# Mutating a helical minibinder against the thioesterase YigI

The binder covered a face of the medium/long-chain acyl-CoA thioesterase YigI from an Acidimicrobiia bacterium. This surface consisted mostly of β-strands, with hydrophobic and small polar side chains bordered by arginines. The 82-residue binder lay across it with two helices.

Target sequence: MSAPQPPPSEFEPSAEPEPIAEPDPAADPAAPADPHAEPAPADLTAPHAARFGPLPEHVLERWSKFCTHGGYFPERMGMVVEELRRDYSRLRLPWRPTFRQRTGVMHGGVIAALVDTTVVPAIAAHYEGDPRMGTINLAVQYLRPVVDRDLVAEAWVEHRGRSVVFCRAEVRSVGAGGEVDLAATATLVFRVSASAVPVDAAD

Starting binder: SDFDDDDDAEDELDDALDAYFAQFEEMADDAMRELSEASRSGDSDGSRDIAIAMLRQLEEEFMQQMIQLVIEFEEREDEERR

Predicted starting complex, target first:
Amino acid sequence: MSAPQPPPSEFEPSAEPEPIAEPDPAADPAAPADPHAEPAPADLTAPHAARFGPLPEHVLERWSKFCTHGGYFPERMGMVVEELRRDYSRLRLPWRPTFRQRTGVMHGGVIAALVDTTVVPAIAAHYEGDPRMGTINLAVQYLRPVVDRDLVAEAWVEHRGRSVVFCRAEVRSVGAGGEVDLAATATLVFRVSASAVPVDAAD
Amino acid sequence: SDFDDDDDAEDELDDALDAYFAQFEEMADDAMRELSEASRSGDSDGSRDIAIAMLRQLEEEFMQQMIQLVIEFEEREDEERR
């Protein structure tokens, strides 16, 4: 039988007490709840997420596995789903030395592949099942070289037509010290099968 | 539909979207080349920020034009159902 044992009474006050924090009449006791505080660093990698509403739980559960099954390209690249919302997707790509091109910077094809992958849940989670989709056009603007940094990609739907879906994406690099830079932007146009059925319409 | 022998309207839409996209790419490439040339003579993060702002405006303008093209295509399809 391996029940957890309660810890013994092992407190021993130190021989010298810690200095006590005296009340300061000028101190603001609500200082930790400053409504004007700047957002946490994770918000800097995901400035668009709050624009989009939550997915139904069963849809979120299904698409959260997007990068972890089957040994397909996203899993083999090491992509990780960070957040999915209605019309929105964010993936992280941890850096690997094999992403370097001969100049020492990350190969632009890695960035393009991340963008093209990240957009899929943003488009497809709107529909029942796994709709047939195809990229019509993808343009990536490479704004800043990436050197030995993780990437975070956000992709979202700007307009959803009957079968043509317009998306945008932004890729940020994240340095070891928490530096965040906008590395690329992208414009995407996708075709979705005309027979695809929205998840909300199935109610 | 798989049984519709005439997909000419979708082909025309695809061709128009491709043309707008190619025009966008050409203007974006021109903007990046001009910034790269200016940066060689006076590098700064301010010049990069200006180029990013210009590119984001181009992205927005061409996105809206292409969206409008699709909206007009869908409206014509609706009128043809009559």

All complexes were modelled, and the binding outcomes drawn from them are predictions rather than measurements. Each round was compared with the reference, the best design up to that point. Residues numbered above 82 belong to the target, and the others to the binder.

## Round 1: Val70Asn

Val70Asn raised predicted affinity and entered the reference. In helix 2, valine had packed against Val164 and Phe166, whereas asparagine kept only Phe166. Elsewhere, Met66 reached Val189 and Glu10 settled against Arg191, so the benefit may have come from a shift in the pose.

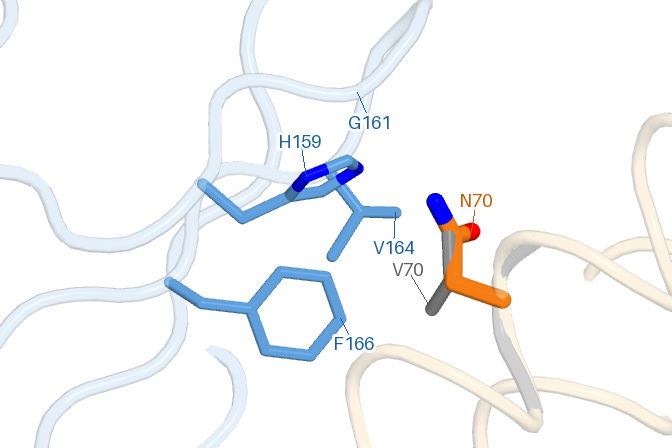
Val70Asn near target Val164 and Phe166, with the earlier binder overlaid on the new pose (old side chain gray, new orange, target residues blue). These views use one predicted model apiece and draw its polar contacts as dashes; the text counts only contacts that most of the models share.

## Round 2: Asp14Ala + Glu59Trp + Glu60Arg

With Asp14Ala + Glu59Trp + Glu60Arg, the modelled interaction became much weaker. Ala14 touched Ile136 but gave up the salt bridge to Arg191. Trp59 lay against Ala139, Gln141 and Thr187, sacrificing a salt bridge to Arg168 and a hydrogen bond to Thr185. Arg60 put positive charge beside Arg168, where glutamate had paired. The new packing probably could not repay these electrostatic losses.

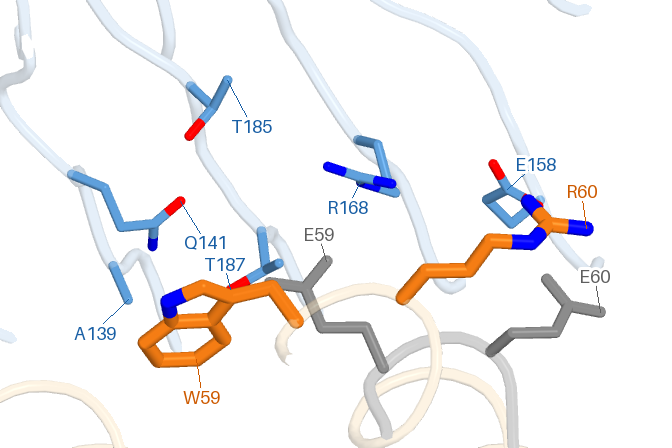
Glu59Trp and Glu60Arg near target Gln141, Arg168 and Thr185.

## Round 3: Phe21Leu

Predicted affinity fell with Phe21Leu. From helix 1, the aromatic ring had spanned Asn137, Leu138, Ala139, Thr187 and Val189. Leucine no longer reached Leu138 or Val189, suggesting that hydrophobicity alone was insufficient on this broad patch.

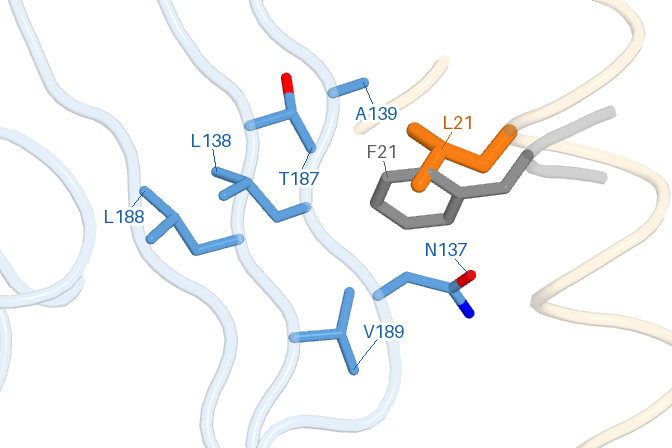
Phe21Leu against target Asn137, Leu138, Ala139, Thr187 and Val189.

## Round 4: Ala28Glu

The predicted effect of Ala28Glu was negative. Alanine had only grazed Gln141, while glutamate packed against it and formed a hydrogen bond, although Glu25 lost contact with Ala139. The cost of stripping water from a carboxylate may have outweighed the new bond.

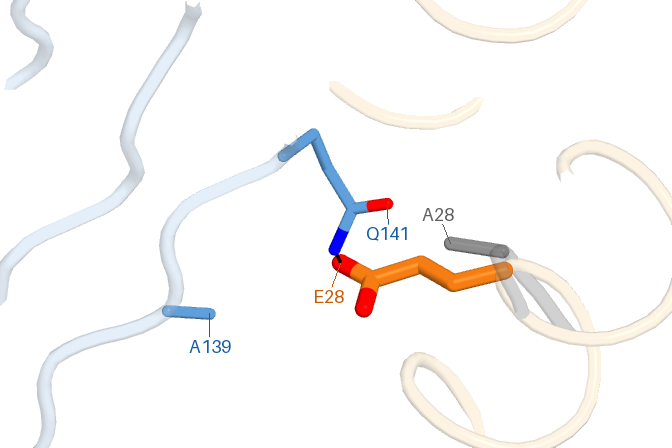
Ala28Glu beside target Ala139 and Gln141.

## Round 5: Glu10His + Leu17Ile + Ser39Gln

Glu10His + Leu17Ile + Ser39Gln strengthened the modelled interaction, and all three were carried forward. Leu17 had packed only on Phe166, while the β-branched isoleucine also reached Ile136 and Val189. His10 stayed against Arg191 without the former salt bridge, and position 39 had no stable contact before or after. Fuller hydrophobic packing was a plausible cause, though it was not tested alone.

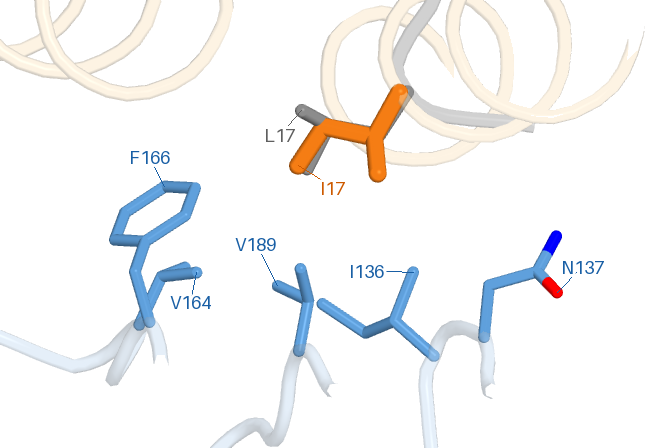
Leu17Ile among target Ile136, Phe166 and Val189.

## Round 6: Ser1Arg + Leu55Tyr + Met66Phe

Ser1Arg + Leu55Tyr + Met66Phe brought a steep fall in predicted affinity. The previously free first residue now placed positive charge near Arg191. Tyr55 hydrogen-bonded to Gln141, which leucine had only brushed, and Phe66 kept methionine's partners, Phe166 and Val189. Charge repulsion or a poor fit of the rigid rings could have been responsible.

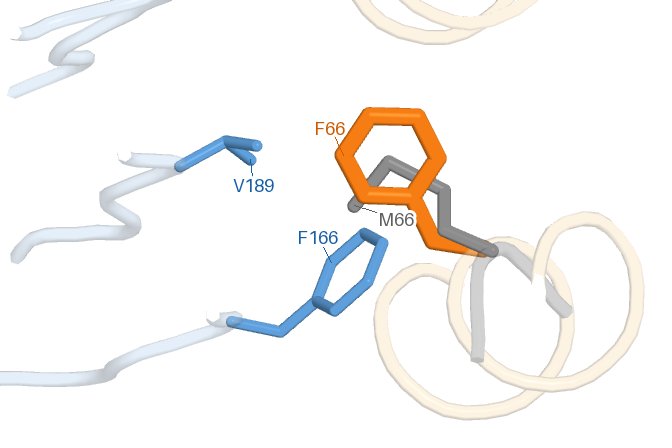
Met66Phe at target Phe166 and Val189, with the earlier binder overlaid on the new pose.

## Round 7: Phe21Leu + Glu37Arg + Ile71Lys

The modelled interaction weakened under Phe21Leu + Glu37Arg + Ile71Lys. Leu21 retained only Asn137 and Thr187, and Lys71 largely lost isoleucine's packing on His159. Position 37 stayed clear of the target. Reduced nonpolar contact was the likely cause, consistent with round 3.

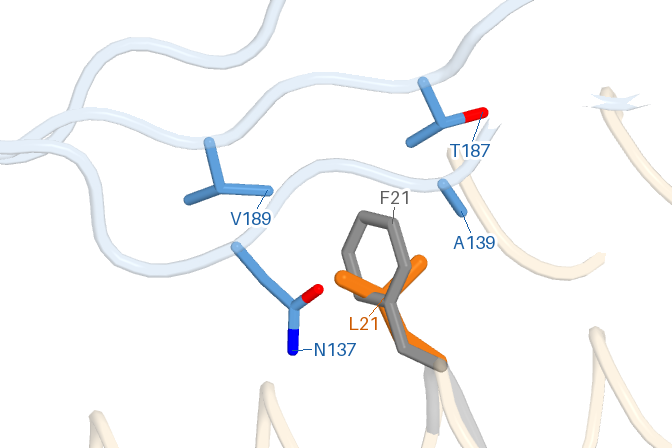
Phe21Leu near target Asn137, Ala139, Thr187 and Val189, with the earlier binder overlaid on the new pose.

## Round 8: Asp2Arg + Glu60Ala + Glu77Met

Asp2Arg + Glu60Ala + Glu77Met had a negative predicted effect. In the N-terminal loop, Arg2 lost aspartate's hydrogen bonds to Ser193 and Ser195. Ala60 and Met77 gave up salt bridges to Arg168 and Arg162, respectively. His10 gained hydrogen bonds to Ser163 and Arg191, but these apparently did not offset removing acids from an arginine-rich surface.

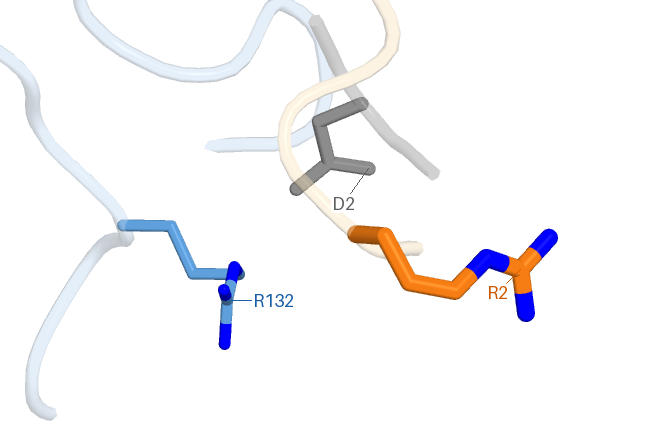
Asp2Arg near target Arg132, with the earlier binder overlaid on the new pose.

## Round 9: Ser1Ala + Leu13Glu + Glu77Lys

For Ser1Ala + Leu13Glu + Glu77Lys, predicted affinity dropped. Glu13 formed a salt bridge with Arg191, which leucine had scarcely touched, and position 1 remained free. Lys77 lost the pairing with Arg162, which Glu74 picked up, and Ile71 left His159. Disturbance at this end of helix 2 may have outweighed the new ion pairs.

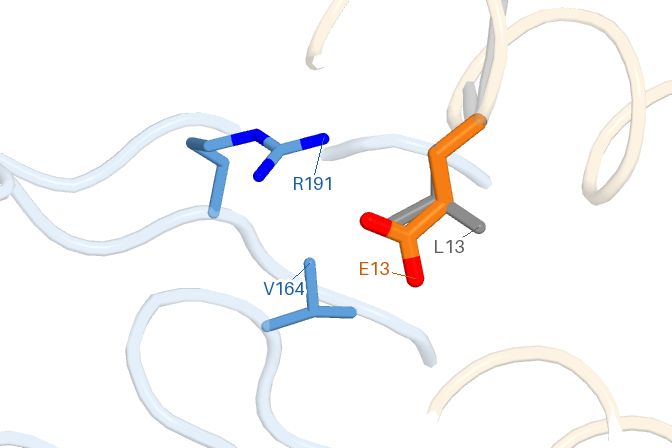
Leu13Glu near target Val164 and Arg191, with the earlier binder overlaid on the new pose.

## Round 10: Phe3Glu + Arg48Glu + Arg56Ser

Phe3Glu + Arg48Glu + Arg56Ser left predicted affinity essentially unchanged, and the reference was kept. Glu48 turned a like-charge encounter with Arg144 into a salt bridge, and helix 1 gained contacts with Leu143. However, Glu3 lost phenylalanine's packing around Met133 and Val192, and Ser56 lost the bridge to Glu170. Gains and losses may have cancelled.

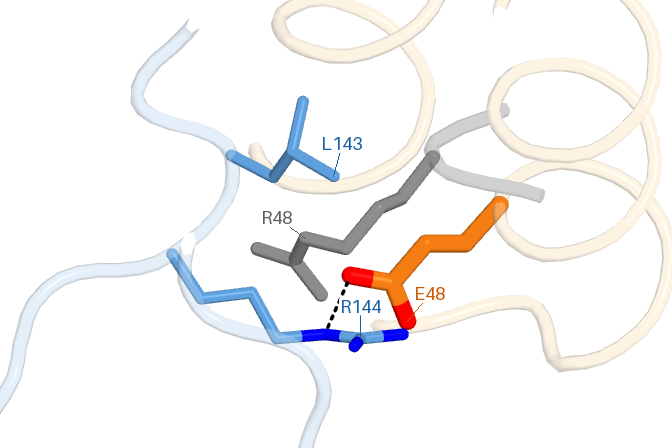
Arg48Glu beside target Leu143 and Arg144.

## Round 11: Asp2Gln + Phe21Leu + Glu74Asp

The predicted effect of Asp2Gln + Phe21Leu + Glu74Asp was strongly negative. Gln2 lost the bonds to Ser193 and Ser195, Leu21 held only Asn137, and Ile17 slipped off Ile136. Asp74 stayed on Arg162 and added a salt bridge, which seemingly could not make up for the thinner packing of helix 1.

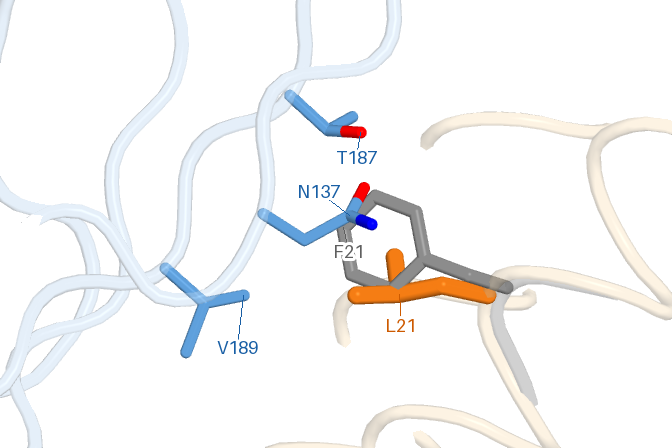
Phe21Leu near target Asn137, Thr187 and Val189, with the earlier binder overlaid on the new pose.

## Round 12: Ile17Met + Phe21Tyr + Glu60Ile

Ile17Met + Phe21Tyr + Glu60Ile greatly weakened the modelled interaction. Met17 kept Phe166 but lost Ile136 and Val189. Tyr21 lost Leu138, Ala139 and Thr187, perhaps because its hydroxyl shifted the ring. Ile60 rested on Arg168 without glutamate's salt bridge. Any of these losses could have contributed.

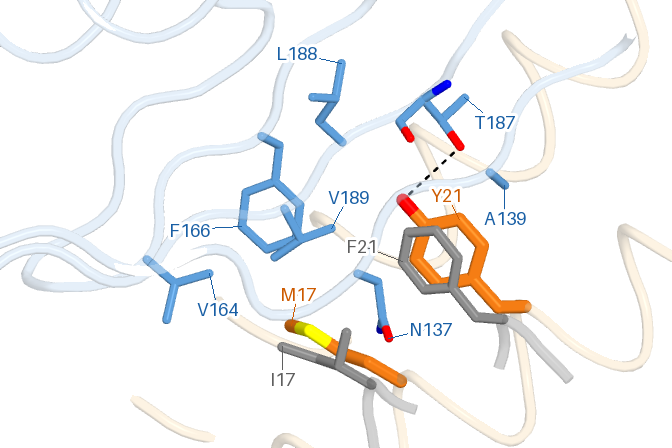
Ile17Met and Phe21Tyr near target Asn137, Ala139, Phe166 and Val189.

## Round 13: Arg56Glu + Asn70His + Ile71Val

Predicted affinity fell sharply with Arg56Glu + Asn70His + Ile71Val. The original residues had paired with Glu170 and packed on Phe166 and His159, respectively. An acid near Glu170 might be repelled, but the variant could not be placed reliably, so its contacts offered no explanation.

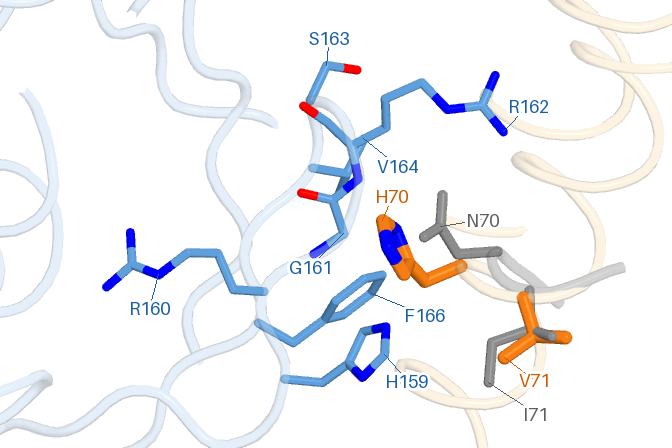
Asn70His and Ile71Val near target His159 and Phe166, with the variant overlaid on the earlier pose.

## Round 14: Ile17Lys + Ile52Met + Asn70Gln

Ile17Lys + Ile52Met + Asn70Gln also had a large negative predicted effect, and the binding pose was uncertain. Ile52 had rested on Leu143 and Asn70 on Phe166. Lysine in Ile17's place would bring a charge among Ile136, Phe166 and Val189, a plausible but unconfirmed cause.

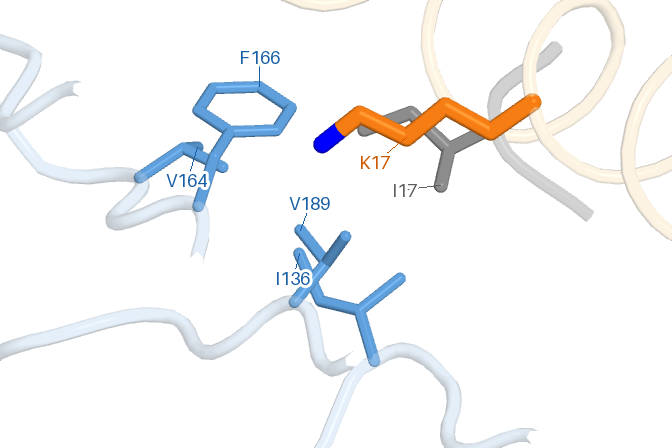
Ile17Lys near target Ile136, Phe166 and Val189, with the variant overlaid on the earlier pose.

## Round 15: Asp14Glu + Ser36Arg + Arg48Val

With Asp14Glu + Ser36Arg + Arg48Val, predicted affinity rose, and this design became the reference. Glu14 preserved the contacts with Ile136 and Arg191. Arg36 hydrogen-bonded to the backbone of Tyr142 and Leu143, which serine had not reached, and Leu35 and Gln39 also engaged Leu143. Val48 hardly touched Arg144, removing a like-charge contact. Both the added anchoring and the relieved repulsion may have helped.

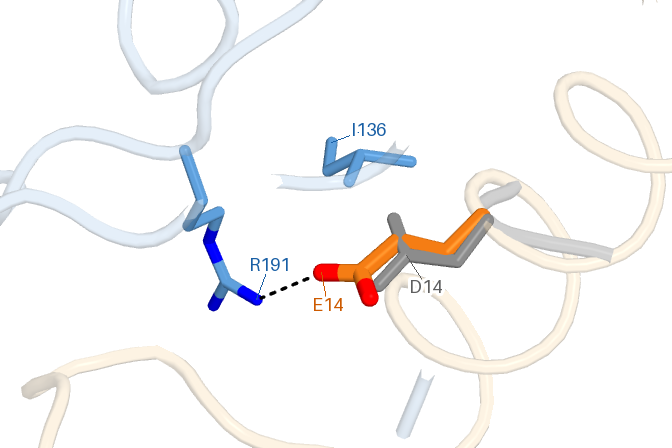
Asp14Glu at target Ile136 and Arg191.

## Round 16: Asp8Ala + Glu59Gln + Glu60Ser

The modelled interaction was far weaker for Asp8Ala + Glu59Gln + Glu60Ser, with no dependable pose to inspect. Asp8 had made no stable contact, but both glutamates had paired with Arg168. Leaving that arginine without either partner may have been costly.

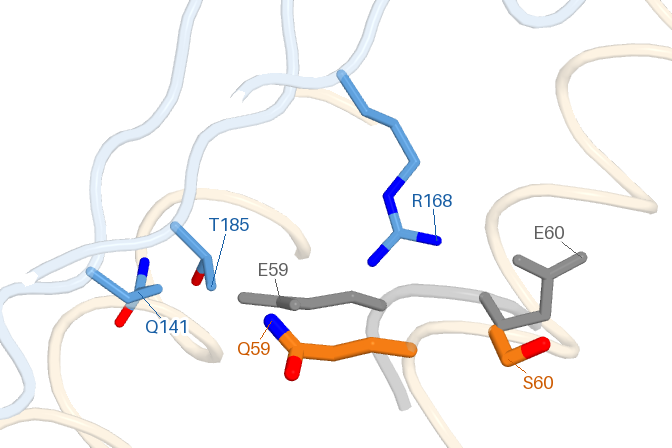
Glu59Gln and Glu60Ser near target Arg168 and Thr185, with the variant overlaid on the earlier pose.

## Round 17: Arg56Lys + Glu60Ser + Glu61Thr

Arg56Lys + Glu60Ser + Glu61Thr had a roughly neutral predicted effect and was not adopted. Lys56 maintained the bridge to Glu170, Ser60 replaced its salt bridge to Arg168 with a hydrogen bond, and position 61 stayed out of contact. Asp49 lost its pairing with Arg144. Because Glu60Ser was tolerated here, Glu59Gln became the likelier cause of the loss in round 16.

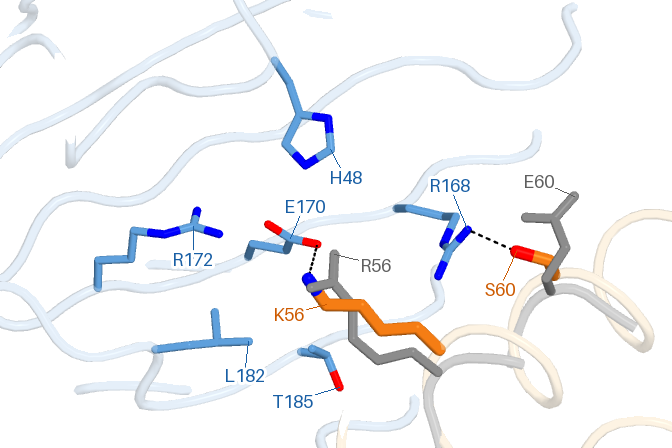
Arg56Lys and Glu60Ser near target Arg168, Glu170 and Arg172.

## The final design and the target's preferences

The best design came from round 15 and carried Glu10His + Asp14Glu + Leu17Ile + Ser36Arg + Ser39Gln + Arg48Val + Val70Asn. Its predicted affinity was far above that of the starting binder, and its interface was modelled with confidence.

Final binder: SDFDDDDDAHDELEDAIDAYFAQFEEMADDAMRELREAQRSGDSDGSVDIAIAMLRQLEEEFMQQMIQLNIEFEEREDEERR

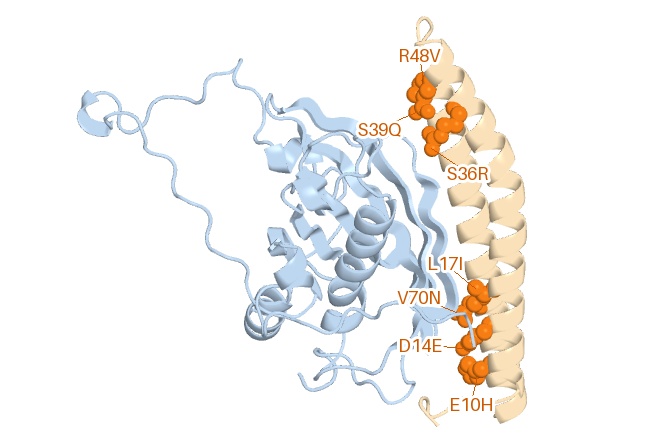
The final complex, with the target pale blue, the binder pale orange and the side chains that differ from the start as orange spheres.

The predictions favored a closely fitted hydrophobic center, with Phe21 spanning Asn137 to Ala139, Thr187 and Val189, and Ile17 among Ile136, Phe166 and Val189. Met63, Met66, Ile67 and Ile71 extended this packing over Phe166 and His159, while position 70 did better with asparagine than valine.

Around that center, the favored designs set acids against the target's arginines: Glu14 at Arg191, Glu59 at Arg168, and Glu77 and Asp78 at Arg162. They also kept a basic residue at 56 for Glu170 and offered hydrogen-bond donors at 36 and 39 to the backbone around Leu143. Most of these preferences were inferred from combined mutations.

The clearest changes to avoid were leucine at 21 and glutamate at 28, each of which lowered predicted affinity alone. Designs that put a charge at 17, removed the acid at 59 or brought new positive charge beside Arg168 or Arg191 were also disfavored.